# Mutating a minibinder against a bacterial DUF1330 domain-containing protein

Target: MAKAYVVAMLKINDAQAMGPYMTAVETTVTDHGGRYLVRGGAQHYTEGDPNPVAVVLEFPDSDSAIEWKSSGAYQEILPFRLDNSEGPLVICDGV

Starting binder: NLAEELYKLILEYAKKAGSKDEKRQAEIVLYLFTYGMDPEELIELLKKMREKKAKTKEEFLEAVDEVYDEYGDEENKENAKYHIKRYFEENQ

In silico complex, binder last:
Amino acid sequence: MAKAYVVAMLKINDAQAMGPYMTAVETTVTDHGGRYLVRGGAQHYTEGDPNPVAVVLEFPDSDSAIEWKSSGAYQEILPFRLDNSEGPLVICDGV
Amino acid sequence: NLAEELYKLILEYAKKAGSKDEKRQAEIVLYLFTYGMDPEELIELLKKMREKKAKTKEEFLEAVDEVYDEYGDEENKENAKYHIKRYFEENQ
């Protein structure tokens, strides 16, 4: 069964307003079997001027990742990220 | 949880900011927090910055060295330094 990954490249526009998201998001991820593989790590090489915050989450399968994304707990904090940051986010299959 | 403790501490610093240097200390730690750095380490870093009365980039980098060398956590030390250097590049 292939794992699923959330891959994002974010720019934070209002760091203070992100606080409620940052205090709660990890619990929402682990509650659905996910974990962070990349969370704002130093970027050693870039092409195309990417956003400064790289995020990679790993979930046991795509159903788990989708359940996380649609969960009440995550949806409650999601506006803090959407309102105060920008950039692409995708949920996709691993190899 | 420690992330809530950190955020509360940052807000307390912002509320009582008596000097430009104390405000910058809180801003740098908030910056690191939003990049996903460990709240326990960031609480200690904020305490160290306050103790040292850090105000220059070099003094903030020294505070990182002092905190992270005690833990022996080279990867997180380098990540903190990377983001602090970027903070100063963006706020010049």

All structures and binding effects here are computed, and only experiments could confirm them.

## Around the target's P52 and V53

Q: Y35, on the binder's second helix, rests against the target's P52 and V53. What does Y35A do?

A: It makes a far better predicted binder and becomes the baseline, the leading design on which further mutations are made. Alanine only grazes the target's R39, G40 and V53, while the binder's H83 gains contact with V53. The tyrosine probably crowds this spot, and removing its ring may let neighboring residues settle closer.

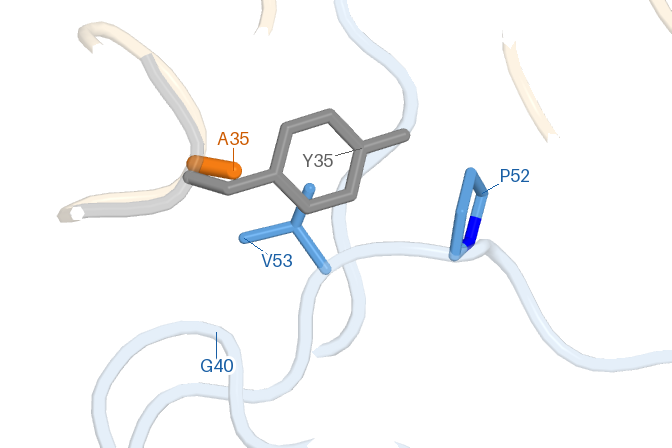
Y35A beside target residues G40, P52 and V53, with the old side chain in gray, the new one in orange and the target in blue. These views use one predicted model apiece and draw its polar contacts as dashes; a bond that most other predictions lack is treated as absent in the text.

Q: R86, on the binder's fifth helix, lies against the target's P52. How does R86Y compare?

A: It ranks higher and is carried forward. Tyrosine still meets P52, and the binder's Y31, M37 and Y82 now reach the target's I12, G40 and P52, respectively. Aromatic rings stack well on proline, so tyrosine may offer a firmer surface than flexible arginine.

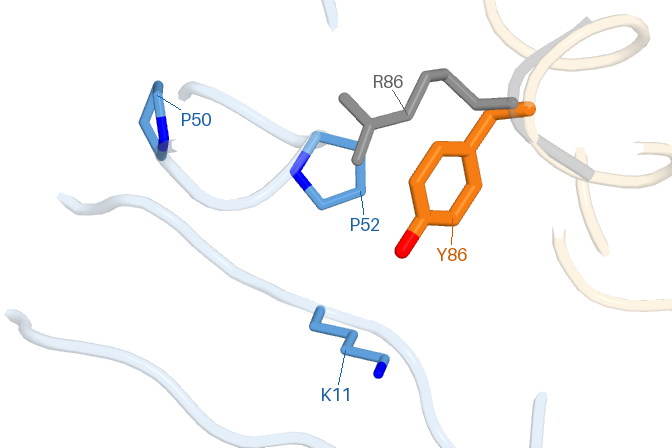
R86Y with the target's K11, P50 and P52.

## The target's G40–H44 loop and its surroundings

Q: The binder's Y82, also on the fifth helix, spans the target's A42, Q43 and P52. What happens with Y82S?

A: The modelled interface deteriorates, so Y82 stays. Serine only brushes A42, and the binder's M37 loses the target's G40. A short polar side chain seems unable to cover the surface that the ring does.

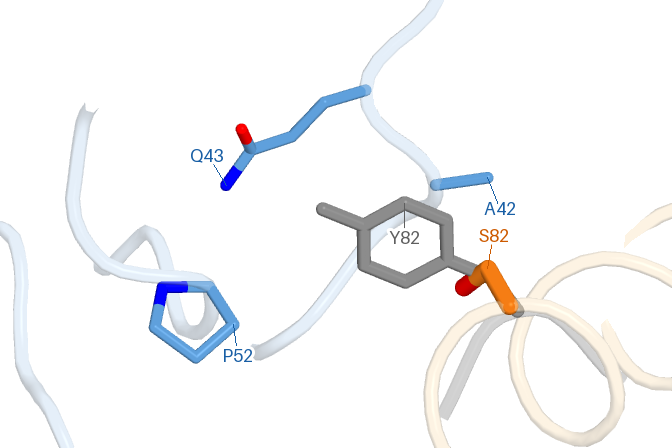
Y82S with the target's A42, Q43 and P52.

Q: The binder's E4, on its first helix, touches the target's T23. H83, on the fifth, hydrogen-bonds to the G40 backbone and contacts V53, and Y86 meets P52. What comes of combining E4L, H83W and Y86R?

A: This design is a poorer predicted binder and is set aside. L4 and R86 keep the same partners, and W83 retains the hydrogen bond while lying against G40, P52 and V53. However, the binder's Y31, T34 and M37 lose the target's I12, M22 and G40, respectively. Undoing R86Y plausibly contributes, and the tryptophan's own effect cannot be separated out.

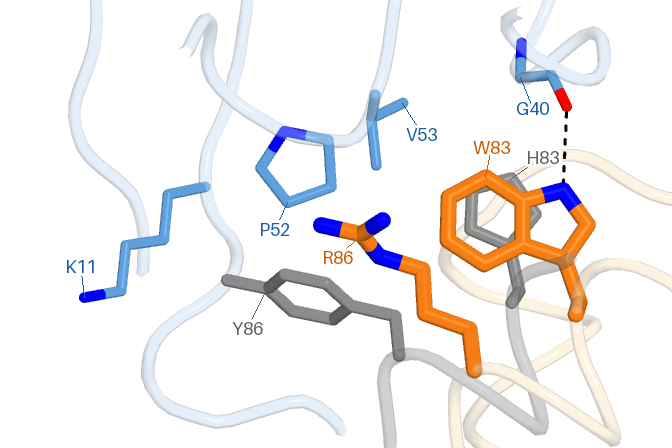
H83W and Y86R with the target's K11, G40, P52 and V53.

## The target's A15–T23 helix and the loop at A42

Q: F33, on the binder's second helix, covers the target's G19, M22 and T23. How does F33V fare?

A: It is much less likely to bind, by the model, and F33 is retained. Valine makes only glancing contact with M22. The binder's Y82 gains a hydrogen bond to the target's Q43, but Y7, M37 and H83 lose contact with P20, G19's distant counterpart G40 and V53, respectively. Glycine leaves a shallow hollow on a helix, which phenylalanine can probably cover and valine cannot reach.

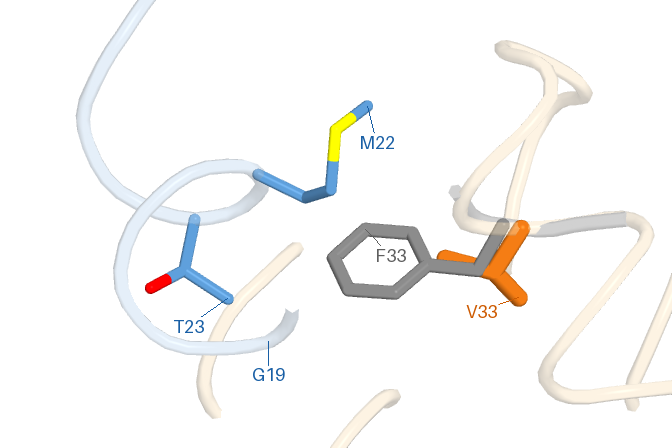
F33V with the target's G19, M22 and T23.

Q: E78, on the binder's fifth helix, leans on the target's A42. What is the effect of E78D?

A: The design ranks about level with the baseline, which is kept. Aspartate preserves the charge but is shorter and scarcely reaches A42, suggesting that this contact contributes little.

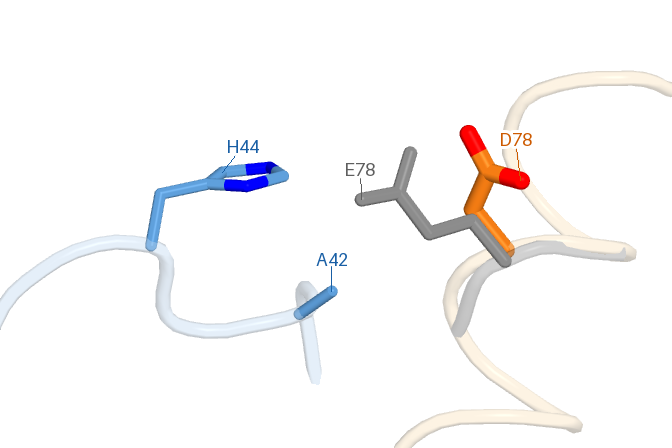
E78D with the target's A42 and H44.

Q: On the binder's first helix, Y7 hydrogen-bonds to the backbone of the target's Q16 and lies across G19, P20 and T23. L30, on the second, meets A15 and Q16, while Y71, on the fourth, has no lasting target contact. What do Y7W, L30A and Y71L do together?

A: Predicted binding is essentially unchanged, and none is adopted from this design. W7 touches Q16, G19 and T23 without the hydrogen bond, A30 keeps both partners, and L71 stays clear of the target. The mutations could each be neutral, or gains and losses could cancel.

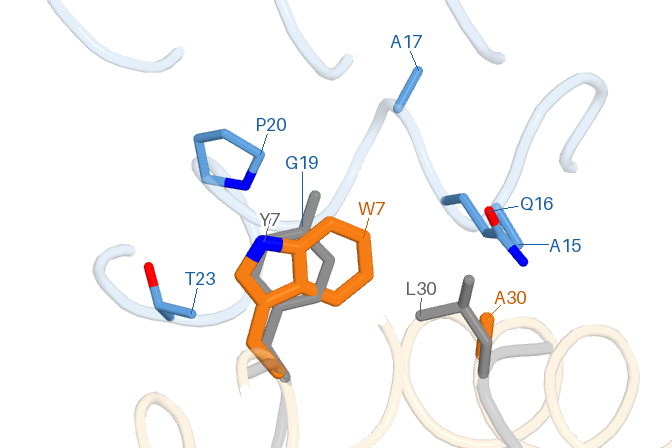
Y7W and L30A with the target's A15, Q16, A17, G19, P20 and T23.

Q: What about L30A alone, shortening the binder's leucine beside the target's A15 and Q16?

A: The modelled interface improves, and A30 joins the baseline. Alanine still contacts both residues, although the binder's Y82 loses the target's P52. A methyl group appears sufficient where these helices meet, and alanine also favors helical structure. The other mutations in the previous design may have masked this benefit.

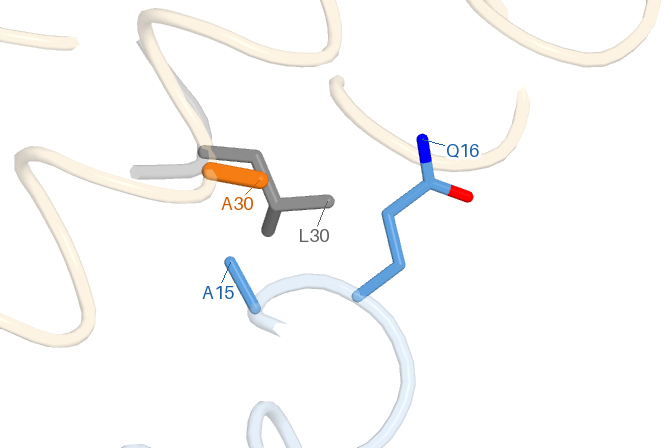
L30A with the target's A15 and Q16.

Q: The binder's E4 touches the target's T23. What does E4L do by itself?

A: The ranking hardly moves, so E4 remains. Leucine only skims T23, and a hydrophobic side chain seems to offer no advantage at this edge of the interface.

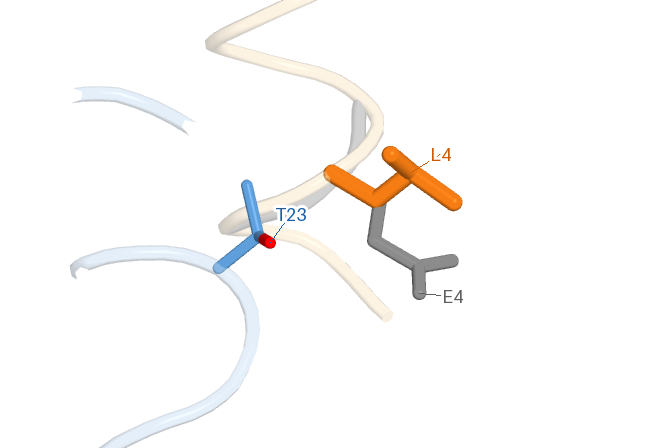
E4L with the target's T23.

## The binder's fifth helix and its partners at the interface

Q: The binder's Y86 sits against the target's P52. How does Y86M compare?

A: It is expected to be a weaker binder, and tyrosine is kept. Methionine still touches P52, and the binder's H83 adds contact with the target's G40. Since both arginine and methionine reach P52 yet trail tyrosine, the flat ring probably matters more than contact alone.

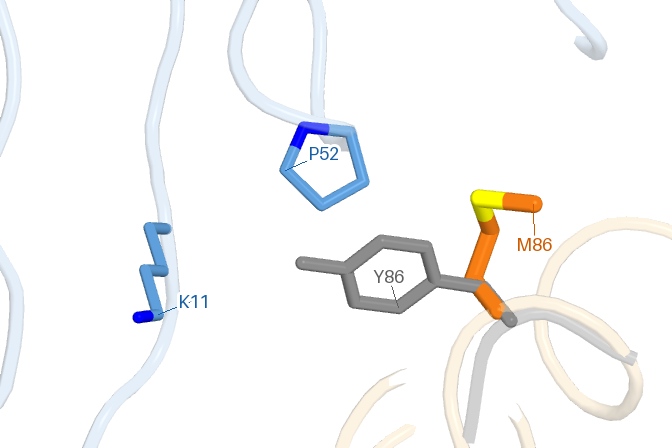
Y86M with the target's K11 and P52.

Q: The binder's E12, on the first helix, has no stable target contact. T34, on the second, nestles among the target's I12, A15, M18 and M22, and Y82 covers A42 and Q43. What follows from E12K, T34A and Y82S?

A: The design ranks much the same, leaving the baseline in place. K12 makes no lasting contact, A34 keeps all of threonine's partners except M22, and S82 just grazes A42. The binder's Y31 gains the target's A15, and H83 closes on G40. Y82S alone ranked lower on an earlier baseline, so another mutation, perhaps T34A, may be compensating.

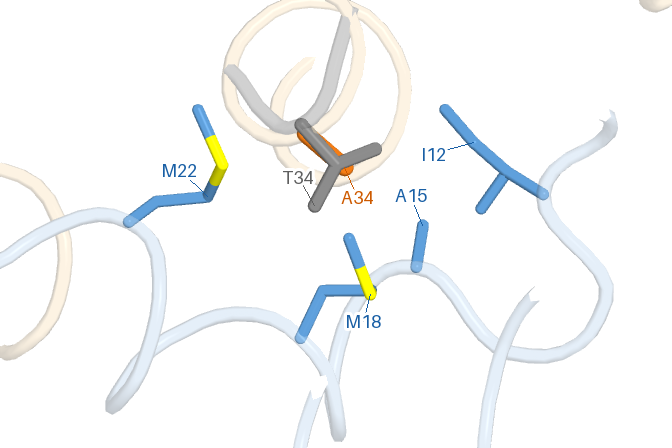
T34A with the target's I12, A15, M18 and M22.

Q: With the binder's Y82 lying over the target's A42 and Q43, what does Y82L do?

A: It gives a far poorer predicted binder and is dropped. Leucine hardly reaches A42, and the binder's M37 and H83 lose the target's G40 and V53. New contacts do not make up for this, even a hydrogen bond from the binder's N79 to the G40 backbone and a salt bridge from its E90 to the target's K11. Tyrosine's reach and flat shape seem to suit this loop, though the contacts leave unclear why leucine costs so much.

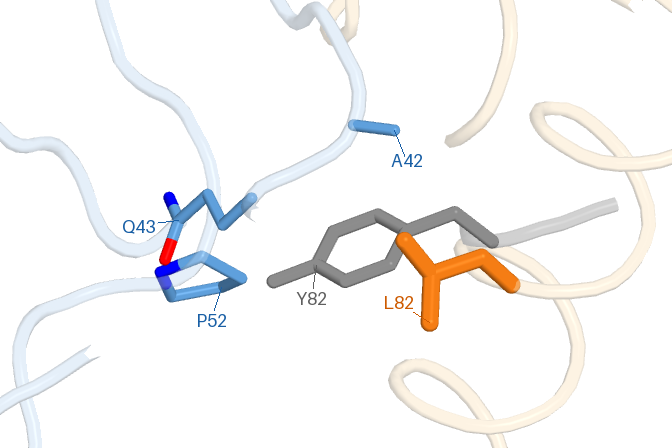
Y82L with the target's A42, Q43 and P52.

## Across the target's helix and loops

Q: The binder's Y7 hydrogen-bonds to the target's Q16 backbone and covers G19, P20 and T23. T34 meets I12, A15, M18 and M22, and F88, on the fifth helix, has no persistent target contact. How do Y7N, T34A and F88M perform together?

A: The design is expected to be a stronger binder, and all three mutations enter the baseline. N7 touches only G19, A34 contacts I12, A15 and M18, and M88 stays off the target. The binder's F33 loses T23, while Y31 gains A15 and H83 gains contact with G40, as in the earlier design containing T34A. Smaller side chains may allow a closer fit, but no single mutation can be credited.

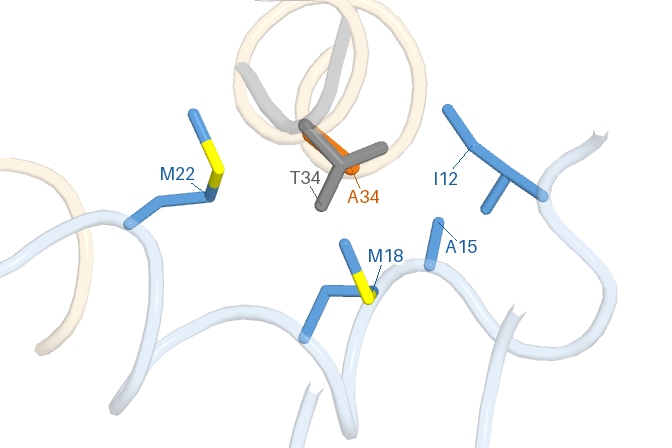
T34A with the target's I12, A15, M18 and M22.

Q: M37, in a binder loop, touches the target's G40, while E78 touches A42 and Y86 meets P52. What is the result of M37Y, E78Y and Y86V?

A: The design ranks lower and is not kept. Y37 hydrogen-bonds to the G40 backbone, Y78 reaches A42 and H44, and V86 still contacts P52. Meanwhile the binder's Y31 loses A15, and H83 sits less snugly on G40. Losing the ring at position 86 is a plausible cause, although either new tyrosine could also contribute.

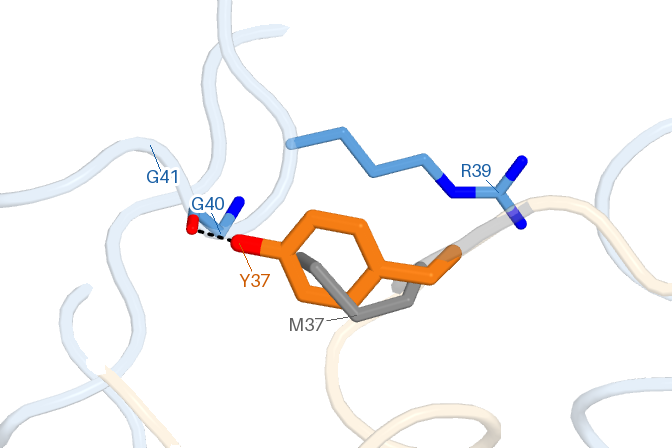
M37Y with the target's R39, G40 and G41.

Q: The binder's A30 faces the target's A15 and Q16. What happens with A30R?

A: It is less likely to bind, by the model, so alanine stays. Arginine touches Q16 but not A15. The binder's N7 trades contact with G19 for a hydrogen bond to T23, and E4 loses T23. As with leucine, extra bulk here probably hinders a close approach of the helices.

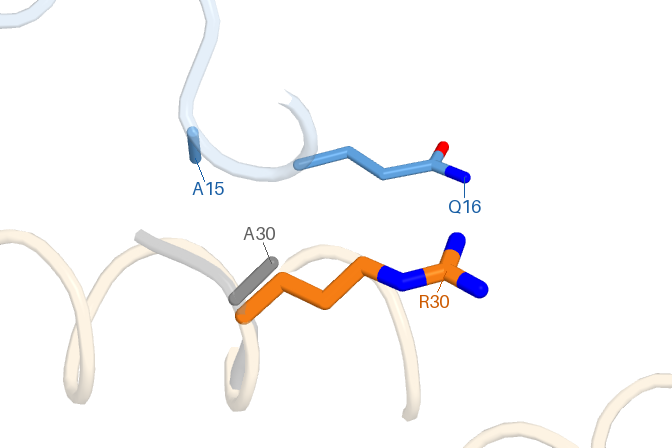
A30R with the target's A15 and Q16.

Q: The binder's N7 touches the target's G19, A35 lightly brushes I12, R39, G40 and V53, and Y86 rests on P52. What if N7Y, A35Y and Y86R restore the starting residues?

A: The modelled interface deteriorates sharply, and the baseline stands. Y7 regains its hydrogen bond to the Q16 backbone and its broad contact with the helix, Y35 presses on I12, P52 and V53, and R86 scarcely meets P52. The binder's Y31 loses I12, and M37 and H83 lose their packing against G40. This fits the earlier single mutations at positions 35 and 86, but leaves the effect of N7Y unresolved.

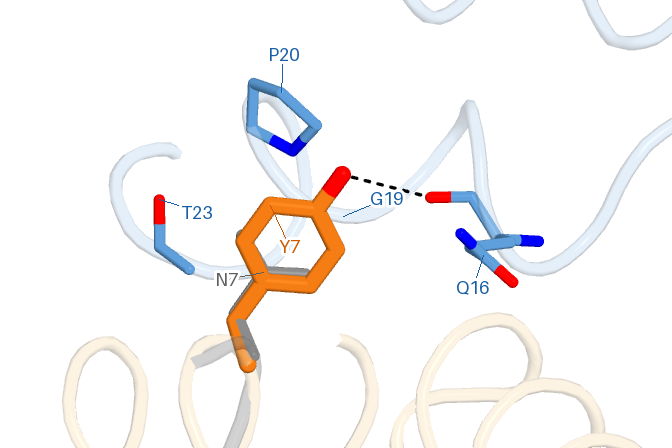
N7Y with the target's Q16, G19, P20 and T23.

Q: The binder's E4 lies beside the target's T23. What does E4Q do?

A: Predicted binding stays about the same, and E4 is retained. Glutamine keeps the T23 contact without the negative charge. Together with E4L, this suggests a tolerant position.

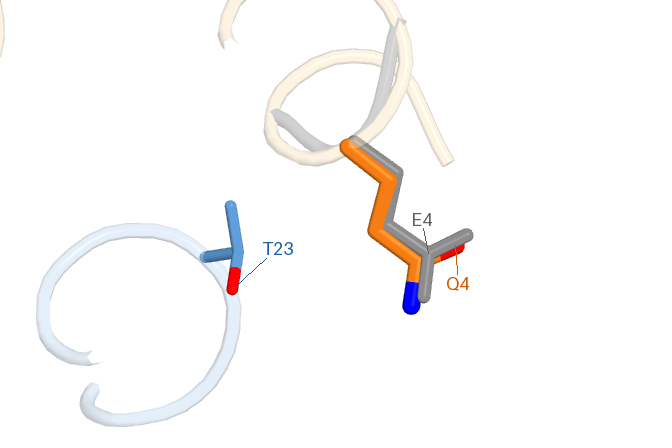
E4Q with the target's T23.

## What this target wants from a binder

The best design carries Y7N, L30A, T34A, Y35A, R86Y and F88M. It ranks far higher than the starting binder, and its interface is predicted with confidence.

Final binder: NLAEELNKLILEYAKKAGSKDEKRQAEIVAYLFAAGMDPEELIELLKKMREKKAKTKEEFLEAVDEVYDEYGDEENKENAKYHIKYYMEENQ

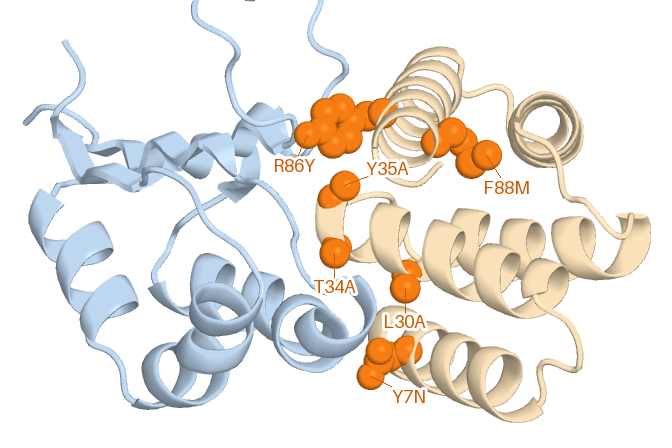
The final complex, with the target in pale blue, the binder in pale orange and side chains that differ from the start as orange spheres.

The predictions favor small side chains on the binder's second helix: alanine at position 30, against the target's A15 and Q16, and especially at 35, near V53. They also favor aromatic rings at particular sites, with the binder's F33 on the target's M22, Y82 over A42 and Q43, and Y86 on P52. N7, A34 and M88 are supported only as a group.

The binder's N79 and H83 hydrogen-bond to the backbone of the target's A42 and G40, and Y31 and M37 touch I12 and G40, though none is tested alone. Binder positions 4 and 78 tolerate the single mutations tried.

The predictions argue against bulk at binder positions 30 and 35, and against giving up the rings at 33, 82 and 86. An added hydrogen bond or salt bridge is no assurance of progress, since several designs gain one and still rank lower.